# Designing a minibinder against a bacterial DNA methyltransferase

The target is a bacterial DNA methyltransferase, or a domain of one: QLIKLLNYSPQMTMLDPWYNRGTGGVREDYVDYILSIIENVTNNTKHLFLWGFPEIVALFINKISNPLEFVCWLTWYYKNNPSVIRGWRSSQQACLHYAVKKAKMYPENFFNSQQQLRFEEKNMRFIPGPTSVIEESLLVGFIGKKEKTGHPSQKPEKVYEKLVLMTSQKDDLIYDPMAGGGTTGAVCKTHGRKCILSDMSEEYTQLIEKRLNIKRVPEEILKDLLVEFV

The starting minibinder is: MFTEKQLKRLRARARKVKAHADKYLDGEAGVLLLSGARLERLAALAEEGAELAKDVEDEDERVAIVQEVIDEADKQ

Here is the predicted structure of the unmutated complex.
């Protein structure tokens, strides 16, 4: 894995895999497969976020090992989903937050000006962050038109923004190996974080290049390194 | 096991690759974008080349065999 090989230490890793249905298909070994991806970063990342439907992320809650420890179950709540689950309107996705024991959190990144003043003067007894339920509408119709890329499961930048801001500062490194439409990259550019992005889909890699107005790393750079493993 | 010569070469190549990759992270966009499919394909080709070269004792010849497998696949 490139992160280990080049000894990068991400402040945070964002994982939003397909949810074992739809165009990504169904795997009988889905949990083991996702865990193998997590193992590539377990000893390198300070924070890890794993997205999924509640019934999917529940399969992982006790399966991610040291040095990462469970921190919080986060919920992305939305009212505008037309989909129905046997009568229930589907209105949420979940995100598991894991972190190493001494990883920093940055609730101060969300302070209003009064809170910021008190924080700088060291007049805050408790440093609260945003709630663990994040309410943001799905990107449908005119909602989020400027940020849409055509990726079918794209999440709003405002949802990712809370995770990035809570767990990182300017110039920190964020990693997303299932980048999809590149929302992690867009948020990182807006907030001055650095990021490493990859996706198995050539189509999504091209979407990211267009969205962020960047070019991917030339393949030649990586060939020299891989040949030394002979 | 890696010889001391092999470890020295690996470290030198990793430093070179990291220095180039860091230019993307230190650039205006701050983004390093990689094709996961191409990385996986390259890793598989390198492994195939290593298997073909497993009985070759000369390190430089083994590396050349792996490089040729990768280069030949790129023509297709």
């Amino acid at each position: 894995q490139l992160i280990k090989l080049l000894n990068y230490s991400p402040q945070m890793t964002m994982l939003d895999p397909w949810y074992n249905r739809g165009t990504g298909g169904v795997r009988e070994d889905y949990v083991d497969y996702i865990l193998s991806i997590i193992e590539n970063v377990t000893n390198n990342t300070k924070h890890l976020f794993l997205w999924g439907f509640p019934e999917i992320v529940a399969l992982f809650i006790n399966k991610i090992s040291n040095p990462l420890e469970f921190v919080c179950w986060l919920t992305w709540y939305y009212k505008n989903n037309p989909s129905v689950i046997r009568g229930w309107r589907s209105s949420q996705q979940a995100c598991l937050h894991y972190a190493v024991k001494k990883a920093k959190m940055y609730p101060e990144n969300f302070f209003n000006s009064q809170q910021q003043l008190r924080f700088e003067e060291k007049n805050m007894r408790f440093i609260p962050g945003p709630t663990s339920v994040i309410e943001e509408s799905l990107l449908v119709g005119f909602i989020g038109k400027k940020e849409k890329t055509g990726h079918p499961s794209q999440k709003p930048e405002k949802v990712y923004e809370k995770l990035v801001l809570m767990t990182s500062q300017k110039d920190d490194l964020i990693y997303d190996p299932m980048a999809g439409g590149g929302t992690t990259g867009a948020v990182c550019k807006t907030h001055g974080r650095k990021c490493i992005l990859s996706d198995m889909s050539e189509e999504y890699t091209q979407l990211i290049e267009k969205r962020l107005n960047i070019k991917r790393v030339p393949e030649e750079i990586l060939k020299d390194l891989l040949v030394e493993f002979v | 096991m890696f010889t001391e010569k092999q470890l020295k070469r690996l470290r030198a190549r990793a430093r070179k690759v990291k220095a180039h990759a860091d230019k993307y992270l230190d650039g205006e966009a701050g983004v390093l974008l990689l094709s996961g499919a191409r990385l996986e394909r390259l890793a598989a080709l390198a492994e195939e080349g290593a298997e073909l070269a497993k009985d070759v004792e000369d390190e430089d010849e083994r590396v050349a065999i792996v490089q040729e497998v990768i280069d030949e696949a790129d023509k297709q």

All structures and effects here come from computation, and none was measured in an experiment.

1. The first mutant combines L34->M, L39->A and D74->M, and predicted affinity is about the same as for the parent, our starting design. On the binder's strand, M34 keeps leucine's contacts with target L2, V217 and L197. A39 loses most of its contact with target L222, while M74 gives up both a salt bridge to target K223 and an unfavorable approach to E219. Gains elsewhere, including a salt bridge from binder D71 to target K223, may offset the losses. The parent stays.

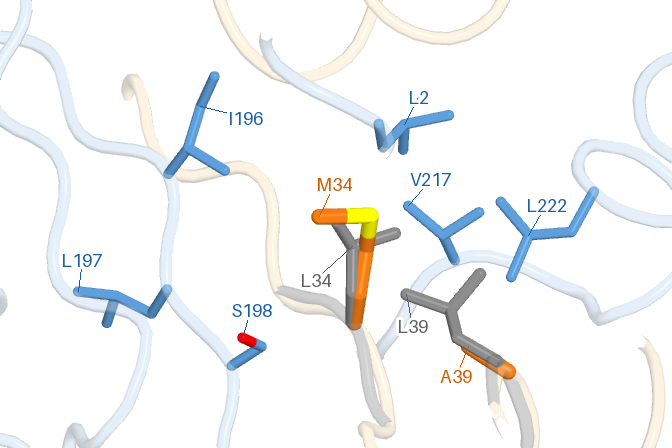
L34->M and L39->A near target L2, V217 and L222, with old side chains in gray, new ones in orange and target residues in blue. The close-ups each come from a single predicted structure, whose polar contacts are dashed; the text counts only contacts that most of the models share.

2. Q67->E, in the binder's third helix, leaves predicted affinity essentially unchanged. Like glutamine, glutamate rests against target V227, but it brings a negative charge close to target D224. Binder D71 gains a salt bridge to target K223, perhaps compensating. The change is not kept.

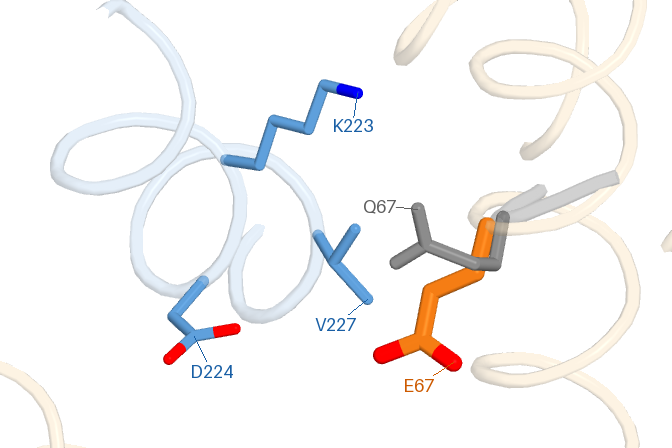
Q67->E beside target K223, D224 and V227.

3. With L25->Y, L32->Y and A37->M, predicted affinity falls sharply, and the binder can no longer be placed reliably. In the parent, L25 nestles among target Y8, L173, K194 and I196, L32 lies against I196 and V217, and A37 only grazes D199 and M200. Tyrosine may be too bulky for the leucine sites, though no single change can be blamed. All three are dropped.

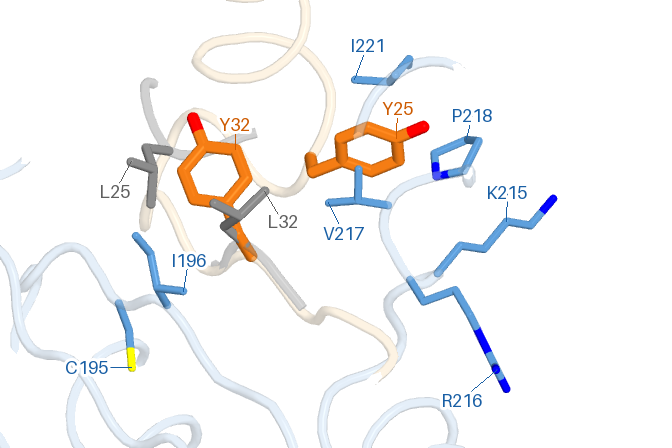
L32->Y and L25->Y, with target C195, I196, V217 and I221.

4. G36->R is not expected to shift affinity appreciably. This position in the binder's second helix keeps its backbone hydrogen bond to target D199, and arginine adds side-chain contact with D199 and M200. There seems to be room for a long residue but little reward, so glycine remains.

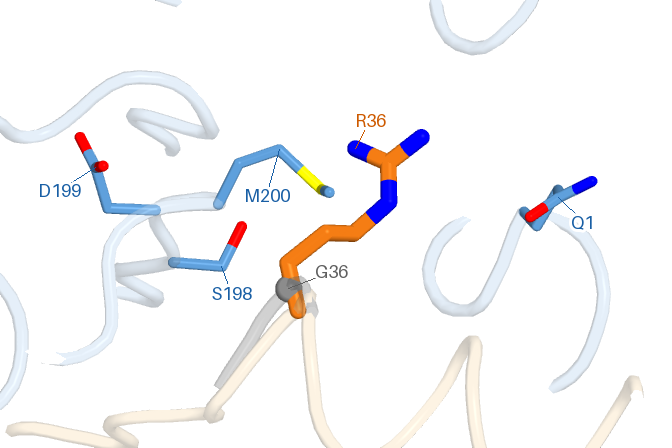
G36->R next to target D199 and M200.

5. After R13->N in the binder's first helix, predicted affinity holds steady. Asparagine preserves the hydrogen bond to the backbone of target D224 and replaces the salt bridge to target E228 with a hydrogen bond. A neutral polar group apparently serves as well as a charge here. We keep the parent.

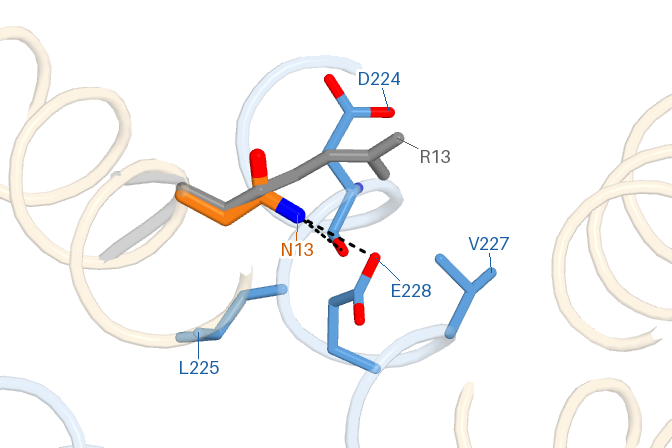
R13->N alongside target D224 and E228.

6. Together, D22->V and Q67->V are expected to reduce affinity. Valine cannot make the hydrogen bond that binder D22 formed with target Y8, whereas V67 still touches target V227. Binder R9 and R13 also lose polar contacts with target E228 and D224. The missing bond to Y8 is a plausible cause, but it was not tested alone. Neither change survives.

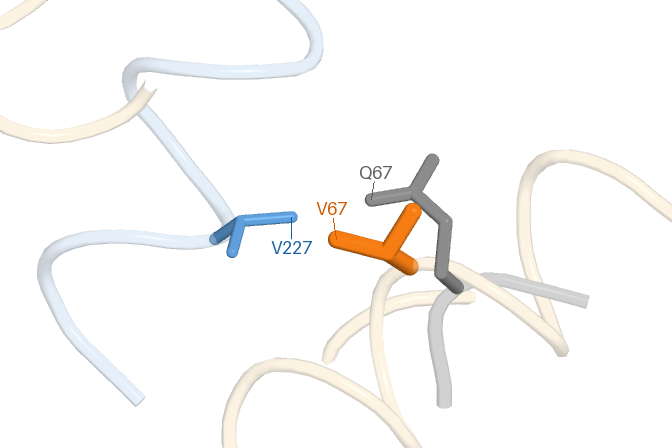
Q67->V by target V227, with the old binder superimposed on the new pose.

7. The next mutant carries A21->V, L34->I and L39->F, and its predicted affinity is higher. I34 retains leucine's contacts and also reaches target L222. F39 trades L222 for target L2 and L226, while V21, like the alanine before it, makes only glancing contact. Fuller coverage of this hydrophobic patch probably outweighs the polar contacts lost by binder R9 and R13, although the credit belongs to the trio. This mutant becomes the parent.

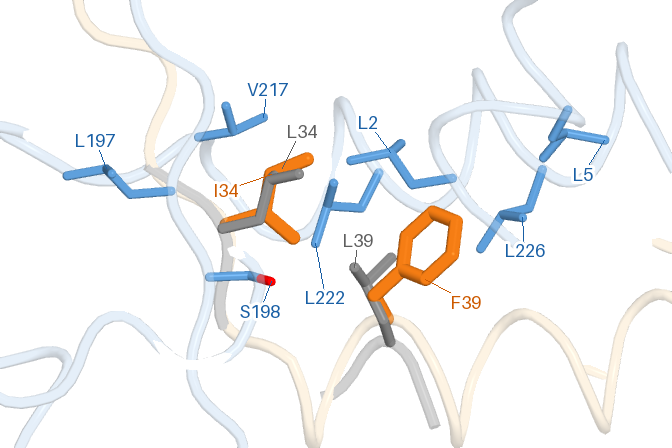
L34->I and L39->F among target L2, V217, L222 and L226.

8. Predicted affinity falls with H20->I. Histidine in the binder's first helix lay against target I221, and isoleucine touches both I221 and L225. Farther away, however, binder A46 loses contact with target L226 and V230. The local contacts do not explain the decline, which may reflect a shift in how the helices sit. H20 stays.

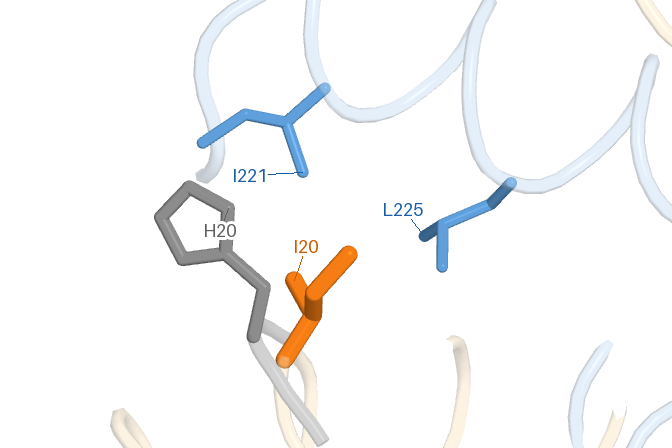
H20->I facing target I221 and L225.

9. For L33->Q, R62->K and V63->I, predicted affinity is far lower, and no dependable model of the complex emerges. The parent's L33 sits in a largely hydrophobic pocket formed by target L197, T205, I208, E209, I214 and R216. The other two changes are conservative and lie near target V227. Putting a polar amide in the pocket is therefore the likeliest problem, though this is an inference. The mutant is discarded.

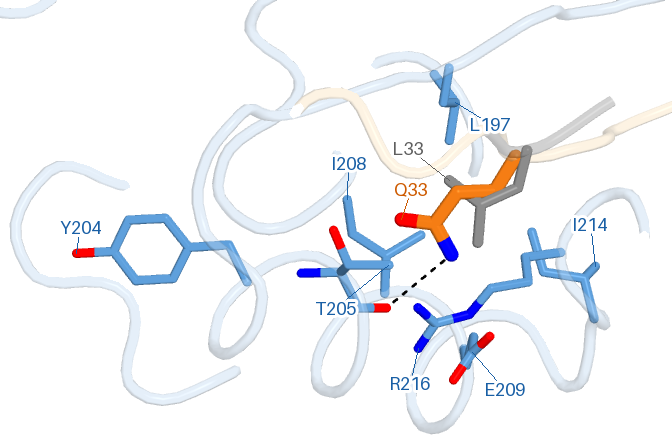
L33->Q surrounded by target L197, T205, I208 and I214.

10. Y24->F, L32->K and I34->L are expected to reduce affinity greatly. K32 keeps the backbone hydrogen bonds to target C195 and L197 but loses leucine's packing against I196 and V217. L34 no longer reaches target L222, while F24 leaves target P218 and picks up Y8, I221 and L225. Leucine at 34 was tolerated in the starting design, so a charge at the hydrophobic position 32 is the leading suspect. None is carried forward.

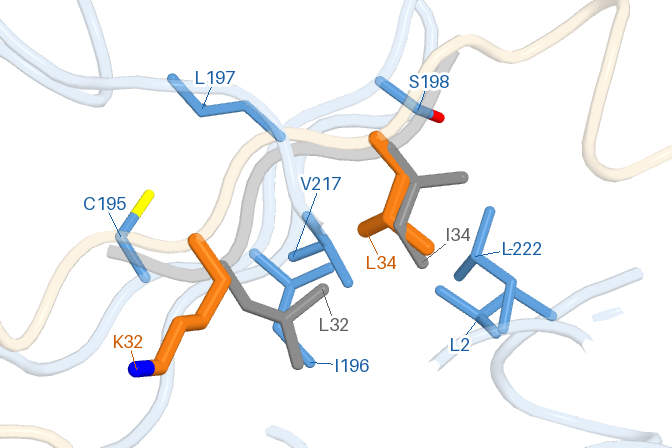
I34->L and L32->K against target I196, L197, V217 and L222.

11. Combining V31->I, F39->L and Q67->A gives lower predicted affinity. On the binder's strand, I31 exchanges contact with target K189 for L212. L39 still meets target L226 but not L2, and A67 is almost out of reach of target V227. The two smaller side chains may leave too much surface uncovered, though their effects cannot be separated from that of I31. The parent stands.

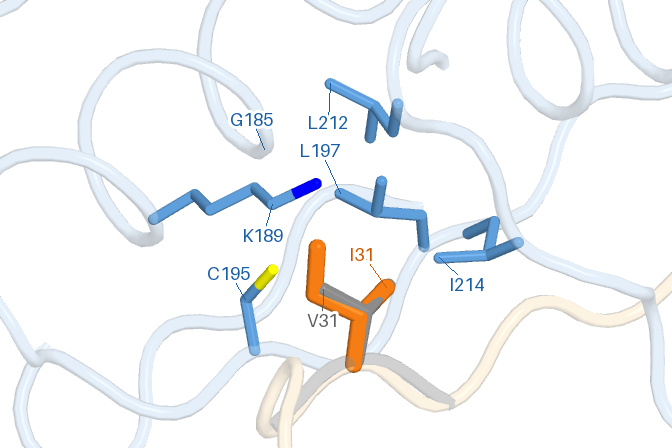
V31->I near target K189, C195, L197, L212 and I214.

12. E59->P is expected to enhance affinity. Neither residue makes lasting contact with the target, so the interface offers no explanation. Proline restricts the backbone and often suits the first turn of a helix, so it might steady the beginning of the binder's third helix. This mutant is the new parent.

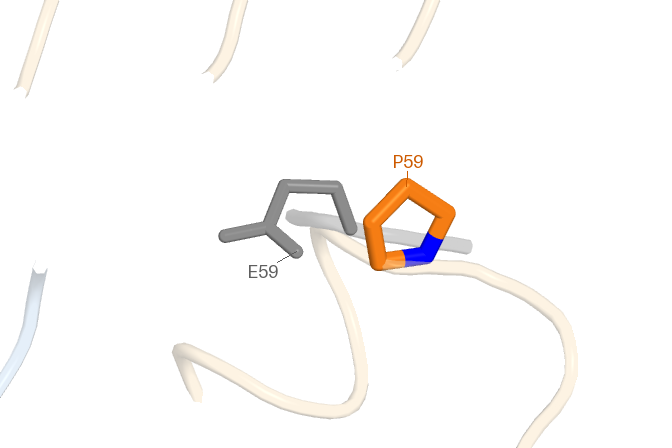
E59->P, with no target residue close enough to draw.

13. With V31->Q, S35->N and R38->H, predicted affinity barely moves. Q31 loses packing against target K189 and L197 but forms a hydrogen bond to the backbone of G185. N35 gains one to target E202, where serine had little contact, and H38 forfeits arginine's salt bridge to target E219. The new bonds may simply balance the losses, and the changes are left behind.

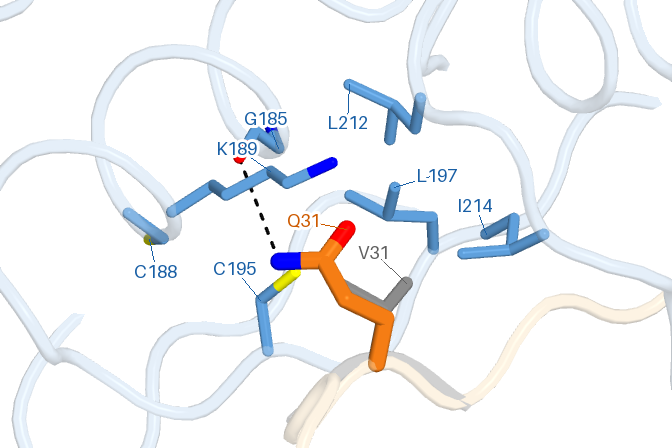
V31->Q with target G185, K189, C195, L197 and I214.

14. Predicted affinity rises with L10->S and Q67->R. Binder position 10 only brushes target E228 before and after. R67 keeps glutamine's contact with target V227, lies along K223 and forms salt bridges with E220 and D224. Binder D71 also pairs with target K223, though that brought no net gain in mutants 1 and 2. Arginine's match to the acidic surface is the likely benefit, but it was not tried without S10. Both changes enter the parent.

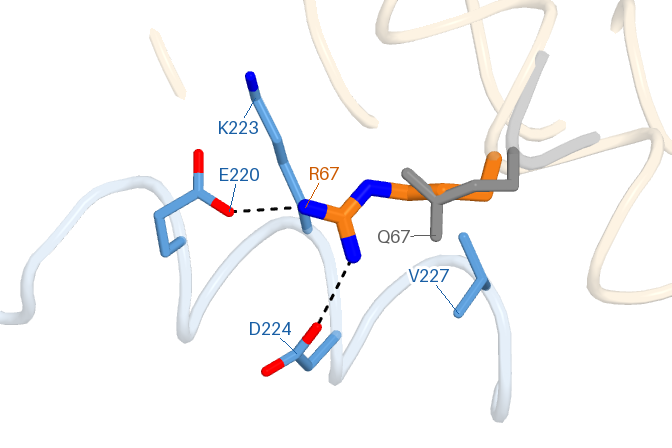
Q67->R beside target E220, K223, D224 and V227.

15. Y24->L makes little difference to predicted affinity. Tyrosine in the binder's first helix touched target V217, and leucine touches I221 instead. Swapping one hydrophobic contact for another appears to be an even trade, so tyrosine is retained.

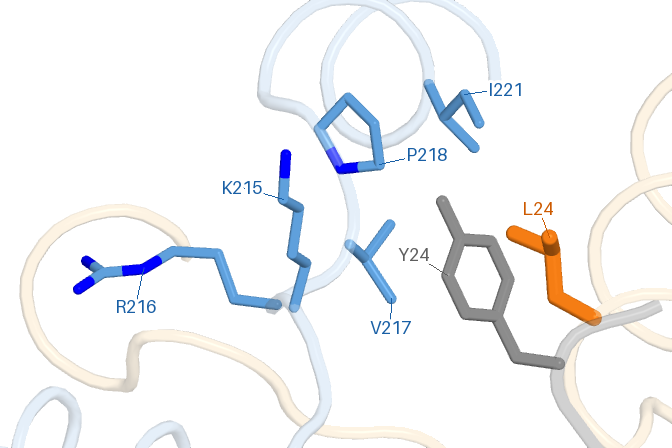
Y24->L near target V217 and I221.

The best design overall is mutant 14, which carries L10->S, A21->V, L34->I, L39->F, E59->P and Q67->R. Its predicted affinity is much higher than that of the starting design, and its interface is modelled with confidence.

Its sequence is: MFTEKQLKRSRARARKVKAHVDKYLDGEAGVLLISGARFERLAALAEEGAELAKDVEDPDERVAIVREVIDEADKQ

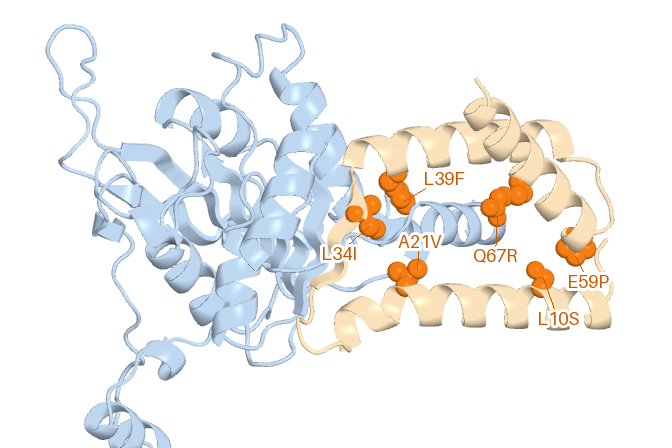
The final complex, with the target in pale blue, the binder in pale orange and side chains that differ from the start as orange spheres.

For this target, the predictions favor a hydrophobic binder strand at positions 31 to 34, joined by backbone hydrogen bonds to target C195, L197 and V217. Binder L33 fills the pocket around target L197, I208 and I214, while L32 and L25 cover I196. The favored combination also has I34 and F39 spanning target L2, L222 and L226.

Around that core, the models favor arginine at binder position 67, facing target E220 and D224. They also support keeping binder H20, keeping D22 as a partner for target Y8, and placing proline at 59, away from the interface. Binder positions 13, 24 and 36 each accept the one alternative tried alone.

The changes to avoid are tyrosine at binder 25 or 32, lysine at 32 and glutamine at 33. Each was tried only alongside others, but every mutant containing one has much lower predicted affinity.